The target is ribonuclease P protein component 4 from unclassified Candidatus Micrarchaeota.

Target sequence: MQKRRDSKITIVVRERVEILLSEAHKIAKSNLVRAKRYIKLARRLAEKYRVRFTRVQKMHFCKKCNTPFVPGHNVKIGFDLRAHQIIYECKNCRAVIKFPYKKRKLHKQ

Starting minibinder: EEEKEEVKVILRIMLELLKNGELSLSKFFGVVLDMIMDYLDDKGLLERVKKLYEKVKNSDSKEEKIKTAEEAVKMMMEALKKQ

Predicted structure:
């Protein structure tokens, strides 16, 4: 996968996405409905401008129901040592999401 | 860079899960050792972390287990910084 050149718009969009994700996590325990709305807005913004979420960002919300993940609260996290994977189970919608913790082949850094 | 940040986030999550009883000590160290082999390729660090686990794996003290796990994460963080 080829590394993209950042435009001024892409930089601004990444900043806005990060702000929305941060705001969602601040209220995840106290106002889940609004928190999910912030995640939904961040995803729509990223999609509109074709900005990819980093894996770290993806680990912080449920891609199925937009729940901001708070370990110990709304997500069950397990590890599969054979597959070298972290396994998330969203407690809100029961989606299962897997993330590798094995070094990936990079096309370009 | 990005991979190093991923490892750091995973390590922080693992410590939190260990502290709240949602991750066993054996799985914690299993993942840490896998990460050393895969991301760091540092045999000296691998052996040091193995010794930490062997020292504490049969301990009756949850506090000692958590302290040792925190030490292992600190060593990982320092090794990642040097790369």
């Amino acid at each position: 996968m080829q590394k993209r050149r950042d435009s001024k718009i892409t930089i601004v969009v990444r900043e806005r996405v990060e702000i929305l994700l941060s705001e969602a996590h601040k209220i995840a325990k106290s106002n889940l409905v609004r928190a999910k709305r912030y995640i939904k807005l961040a995803r729509r913004l990223a999609e509109k401008y074709r900005v990819r979420f980093t894996r770290v960002q993806k680990m912080h919300f449920c891609k199925k129901c937009n729940t901001p993940f708070v370990p110990g609260h709304n997500v069950k996290i397990g590890f599969d040592l054979r597959a070298h994977q972290i396994i998330y189970e969203c407690k809100n919608c029961r989606a299962v999401i897997k993330f590798p913790y094995k070094k990936r082949k990079l096309h370009k850094q | 860079e990005e991979e190093k940040e991923e490892v750091k986030v995973i390590l922080r999550i693992m410590l939190e899960l260990l502290k709240n009883g949602e991750l066993s000590l054996s799985k914690f160290f299993g993942v840490v050792l896998d990460m050393i082999m895969d991301y760091l390729d540092d045999k000296g660090l691998l052996e040091r972390v193995k010794k930490l686990y062997e020292k504490v794996k049969n301990s009756d003290s949850k506090e000692e287990k958590i302290k040792t796990a925190e030490e292992a994460v600190k060593m990982m963080m320092e090794a990642l910084k040097k790369q």

All structures and outcomes here are computed predictions, and none has been confirmed by experiment.

The first round makes Glu1His and Glu6Ser. The binder's Glu1 has no lasting contact, while Glu6, on helix 1, lies against target Arg55 and Val56 and pairs with the arginine's charge. The variant is predicted to bind worse. His1 stays free and Ser6 only grazes those residues, so the lost salt bridge and packing probably matter.

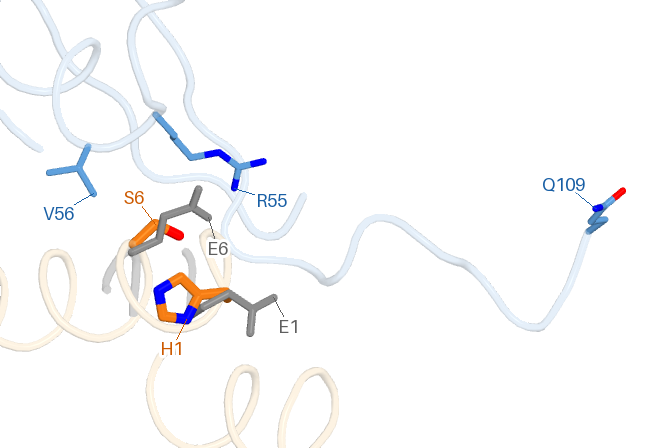
Glu6Ser and Glu1His with target Arg55, Val56 and Gln109, showing old side chains in gray, new ones in orange and target residues in blue. Dashes in these pictures mark polar contacts in a single prediction; the description keeps to bonds found in a majority of the models.

Next come Asp38Leu and Tyr39Trp on helix 2. Asp38 contacts target Lys102 and Lys103, and Tyr39 hydrogen-bonds to the backbone from Tyr101 to Lys103. The pair is predicted to stabilize the complex, and this design becomes the parent for subsequent swaps. Leu38 covers target His84, Tyr101 and Lys102, while Trp39 keeps the Tyr101 backbone bond. Broader nonpolar contact may help, though neither swap is isolated.

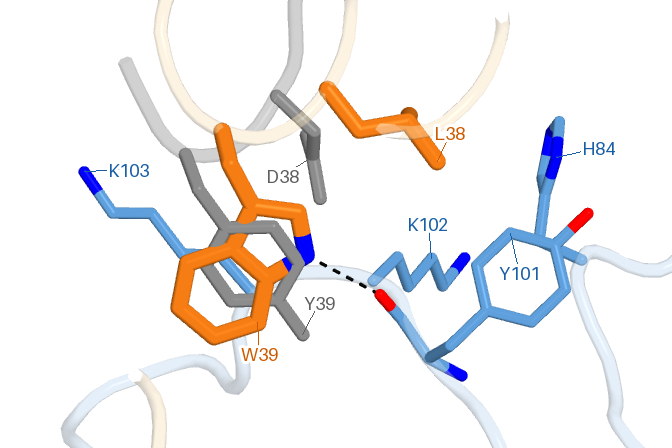
Tyr39Trp and Asp38Leu with target His84, Tyr101, Lys102 and Lys103.

Glu2Asn and Ile10Val alter helix 1, where Glu2 bonds to the target's Arg55 backbone and Ile10 touches Met59, Ile86 and Tyr101. A weaker binder is expected. Asn2 lets go and Val10 retains only Ile86, suggesting that the shorter side chains lack reach.

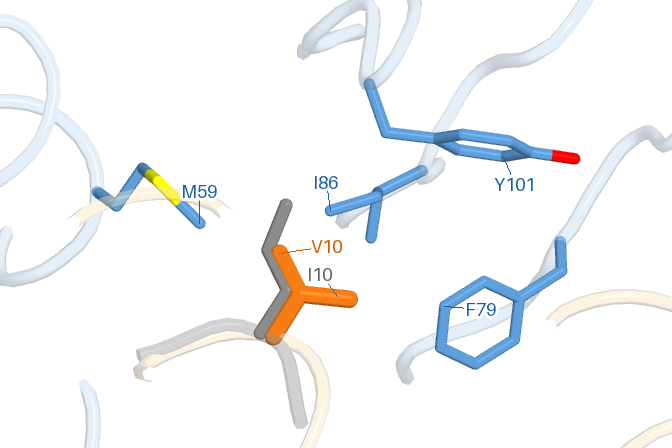
Ile10Val with target Met59, Phe79, Ile86 and Tyr101.

Glu2Leu replaces the same glutamate, while Trp39Tyr removes the indole lying along target Tyr101 to Lys103. This design is predicted to bind far worse. Leu2 finds target Tyr101 and Tyr39 recovers its backbone bonds, but binder Glu3 loses its hold on target Arg104, which may outweigh those gains.

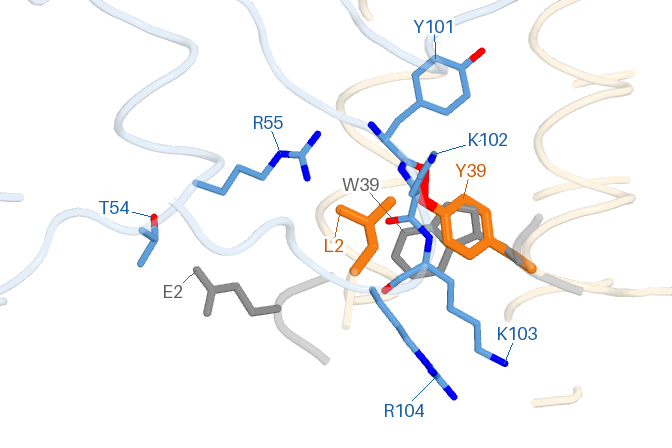
Trp39Tyr and Glu2Leu with target Arg55 and Tyr101 through Arg104.

Glu5Asn and Ile13Tyr change residues that respectively brush target Val56 and rest on Pro71. By the model, the result is far less likely to bind. Asn5 stays marginal, while Tyr13 hydrogen-bonds to target His60 and the Met59 backbone and touches Pro71, Ile77 and Tyr88. These richer contacts do not explain the drop.

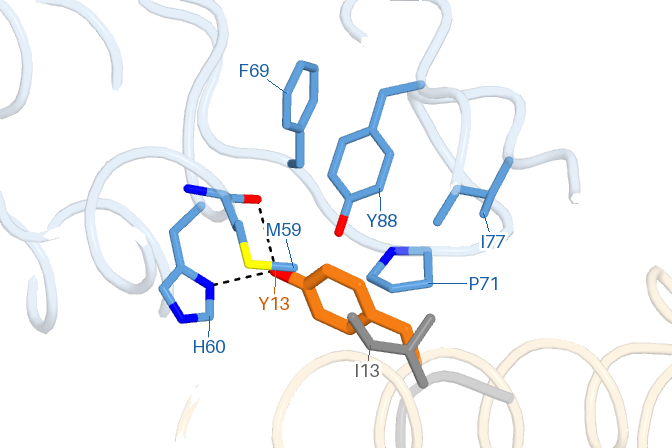
Ile13Tyr with target Met59, His60, Pro71, Ile77 and Tyr88.

Glu3Gln and Glu6Gly neutralize two helix 1 acids that both pair with target Arg104 in the parent. Together they are predicted to destabilize the complex. Gln3 keeps its backbone bond to Arg104, but both salt bridges vanish and Gly6 offers little surface. Glycine may also loosen the helix.

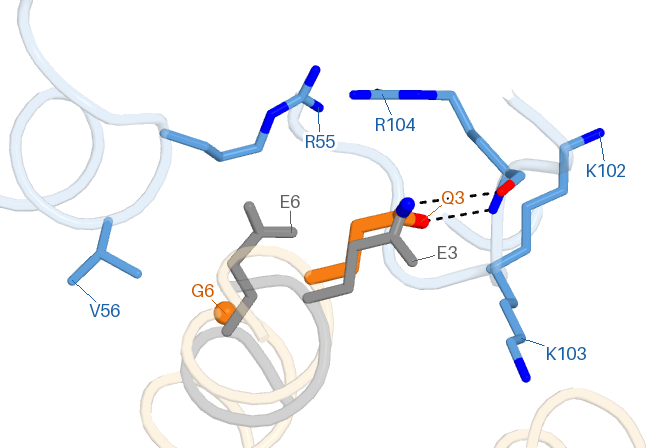
Glu3Gln and Glu6Gly with target Arg55, Val56 and Arg104.

Glu3Leu revisits that partner of Arg104, alongside Lys27Ile on helix 2, where the lysine bonds to the target's Phe79 backbone. The variant is expected to be a much weaker binder. Leu3 makes no stable contact, and Ile27 meets Phe79 without the hydrogen bond. Nonpolar side chains apparently cannot replace these polar links.

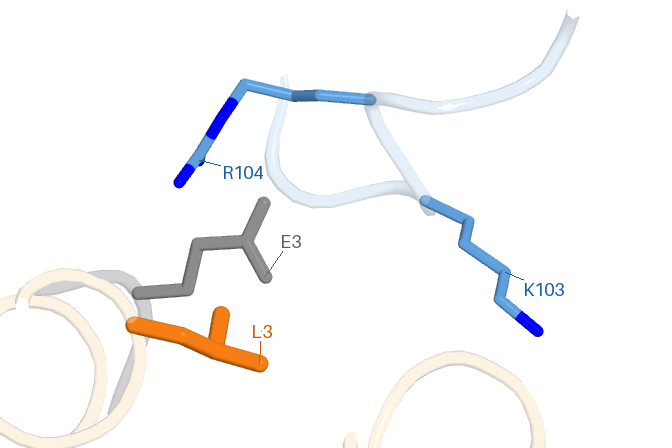
Glu3Leu with target Lys103 and Arg104.

Leu23Gln, in the binder's loop, and Lys27Pro both change neighbors of target Phe79. Binding is predicted to be far worse. Gln23 still touches Phe79, whereas Pro27 loses contact. Likely costs include a polar group against the ring, the missing backbone bond and proline's strain on helix 2.

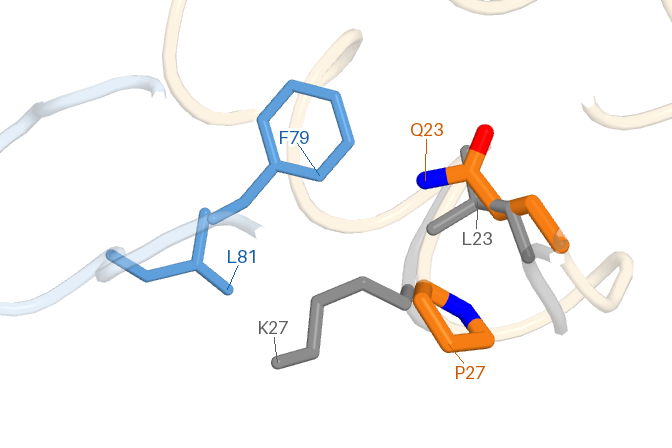
Leu23Gln and Lys27Pro with target Phe79 and Leu81.

Another round combines Glu2Asp with Glu3Leu, at residues holding target Arg55 and Arg104 respectively. The model makes this design much less likely to bind. Asp2 loses its backbone bond and Leu3 merely skims target Leu106. Both rounds containing Glu3Leu fare very poorly, which points to Glu3 without isolating it.

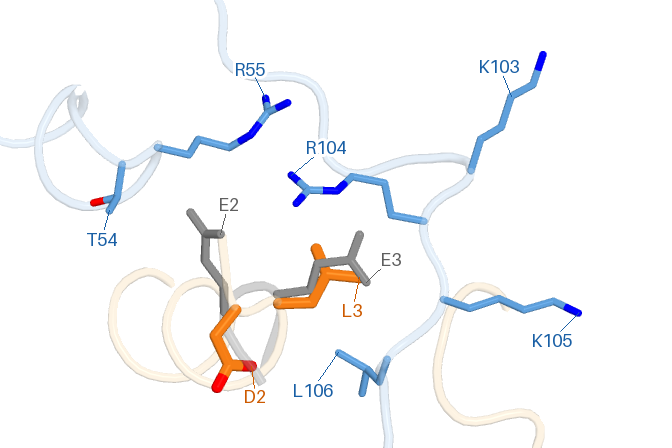
Glu3Leu and Glu2Asp with target Arg55, Arg104 and Leu106.

Glu6Trp replaces the acid beside target Arg55, Val56 and Arg104, and Leu17Ser replaces a helix 1 leucine covering Ile77 and Phe79. The combination is predicted to bind worse. Trp6 extends to target Met59, Phe99 and the Pro100 backbone, but Ser17 scarcely reaches Ile77, and binder Glu3 loses its backbone bond and packing with Arg104. Those losses plausibly outweigh the added surface.

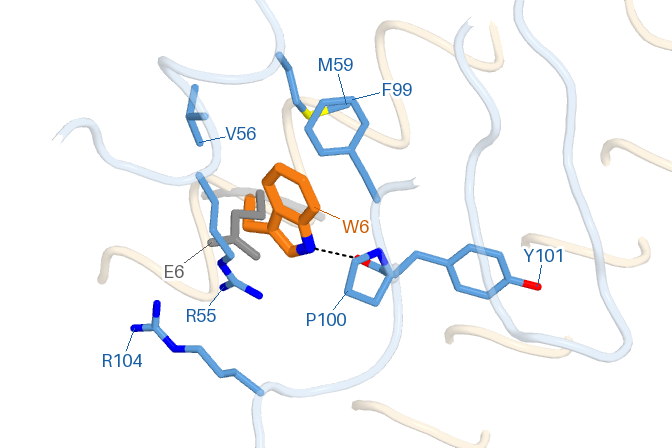
Glu6Trp with target Arg55, Val56, Met59, Phe99 and Pro100.

On helix 2, Gly30Met changes a residue just within reach of target Leu81, and Trp39Ile one lying along Tyr101 to Lys103. Predicted binding is about the same, so the parent stays. Met30 settles against Leu81, while Ile39 touches only Tyr101 and loses the backbone bond. Salt bridges to target Arg104 also go, so gains and losses may cancel.

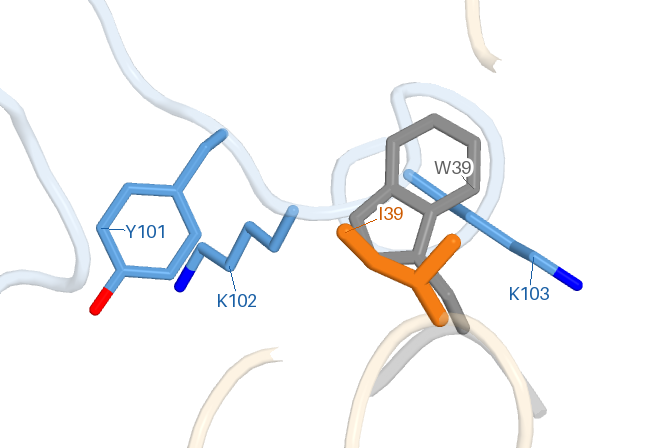
Trp39Ile with target Tyr101, Lys102 and Lys103.

Glu16Tyr and Asp34His follow. Glu16, on helix 1, grazes target Pro71, and Asp34, on helix 2, hydrogen-bonds to His84 and Tyr101. The swaps are predicted to destabilize the complex greatly. Tyr16 leans on Pro71 and His34 on target Leu81 and His84, but both hydrogen bonds disappear, as does binder Leu38's contact with Tyr101. Losing the aspartate seems the likelier cause.

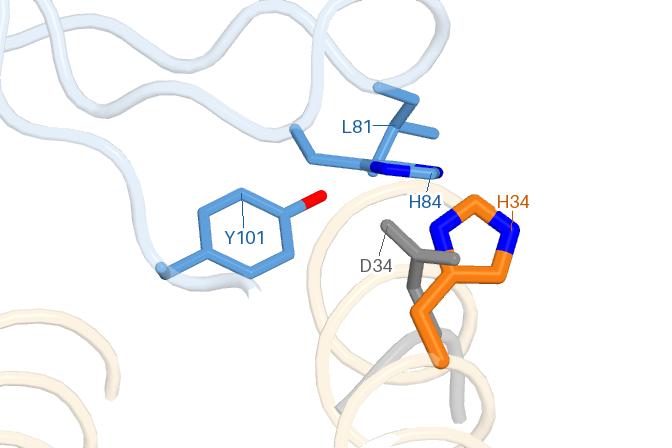
Asp34His with target Leu81, His84 and Tyr101.

Glu22Gln alters a loop residue near target Gly72, and Val31Pro a helix 2 residue nestled among Phe79, Leu81 and Tyr101. The expectation is a weaker binder. Gln22 gains a bond to the Gly72 backbone, but Pro31 no longer reaches Tyr101 and, lacking an amide hydrogen, may disturb the helix.

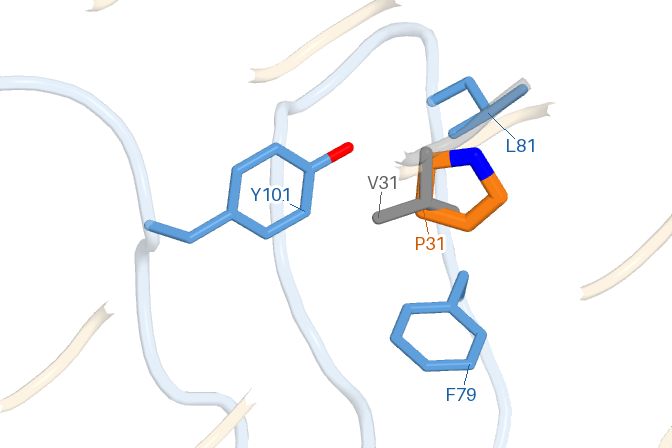
Val31Pro with target Phe79, Leu81 and Tyr101.

Val9Ala trims a helix 1 contact with target Val56, and Trp39His shrinks the ring along Tyr101 to Lys103. This design is predicted to bind better and becomes the parent. Ala9 still meets Val56, and His39 keeps the Tyr101 backbone bond and touches Lys103. Binder Glu3 and Glu16 gain contacts with target Lys103 and Pro71 respectively, although Glu3 loses its salt bridge. Smaller side chains may let the helices settle more closely.

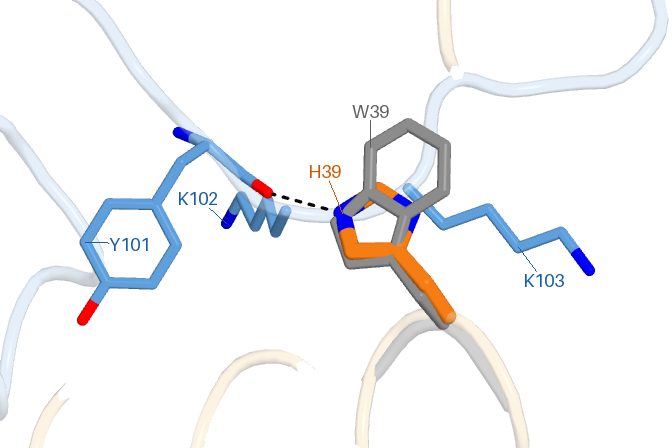
Trp39His with target Tyr101, Lys102 and Lys103.

Ile10Glu and Ile13Trp act on the middle of helix 1. Ile10 sits against target Met59 and Ile86, while Ile13 lightly contacts Met59, Pro71, Ile77 and Tyr88. The variant is less likely to bind, by the model. It docks differently, with Glu10 at target Arg37 and Trp13 at Arg34 and Arg37, perhaps because the original nonpolar site accepts charge and bulk poorly.

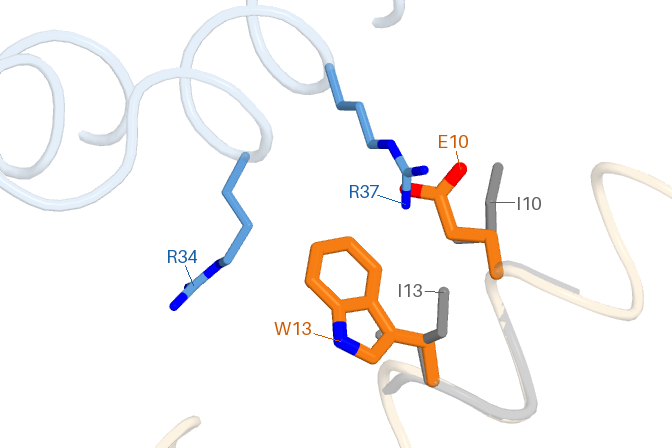
Ile10Glu and Ile13Trp with target Arg34 and Arg37, the old binder superimposed on the new pose.

Ile13Leu reshapes that same loosely seated residue, and Asn20Ile changes a helix 1 residue at the fringe of target Pro71 and Gly72. A stronger binder is expected, and both swaps carry forward. Leu13 now rests against Pro71 and Ile77, while Ile20 remains peripheral. Leucine's shape may fit better, though position 20 could contribute.

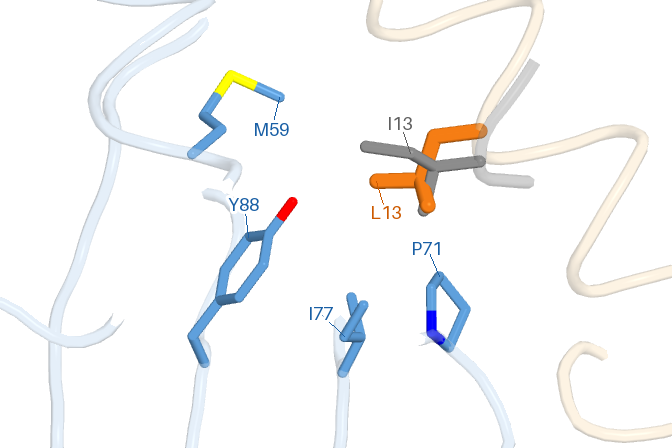
Ile13Leu with target Met59, Pro71, Ile77 and Tyr88.

Leu15Ile changes a helix 1 residue with no regular target contact, and Gly30Ala adds a methyl near target Leu81. Predicted binding is essentially unchanged, and the parent is kept. Ile15 stays clear of the target and Ala30 only brushes Leu81, which probably explains the indifference.

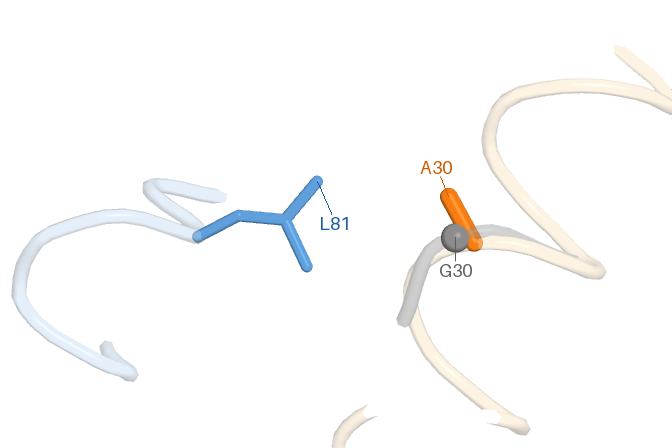
Gly30Ala with target Leu81.

The best design overall carries Val9Ala, Ile13Leu, Asn20Ile, Asp38Leu and Tyr39His. It is predicted to bind far better than the start, with a confidently modelled interface.

Final sequence: EEEKEEVKAILRLMLELLKIGELSLSKFFGVVLDMIMLHLDDKGLLERVKKLYEKVKNSDSKEEKIKTAEEAVKMMMEALKKQ

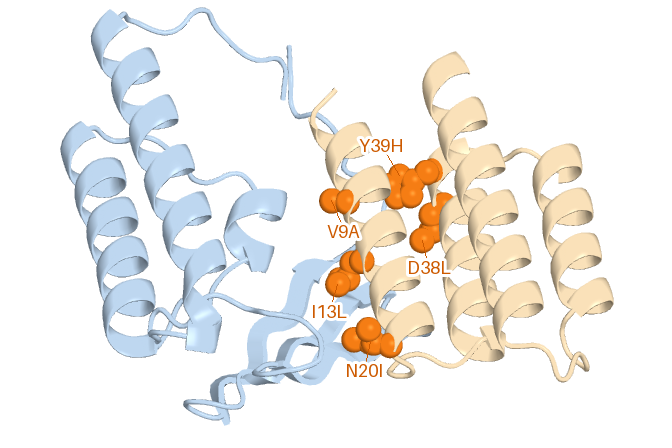
The final complex, with the target pale blue, the binder pale orange and side chains that differ from the start as orange spheres.

The predictions favor a nonpolar binder face, formed by Ile10, Leu13, Met14, Leu17, Leu23, Val31, Met35 and Leu38, over target Pro71, Ile77, Phe79, Leu81, Ile86 and Tyr101. Medium aliphatic side chains suit binder positions 10, 13 and 17, and alanine suffices at 9.

Around that face they favor specific polar partners: binder glutamates at 2, 3 and 6 near target Arg55 and Arg104, Lys27 for the Phe79 backbone, Asp34 for His84 and Tyr101, and a compact hydrogen-bonding ring at 39 for the Tyr101 backbone.

Because swaps come in pairs, the warnings are inferences. The predictions argue against large aromatics at binder position 13, charge or shortening at 10, polar residues at 17 and 23, proline in helix 2, and trading the anchoring acids for extra packing.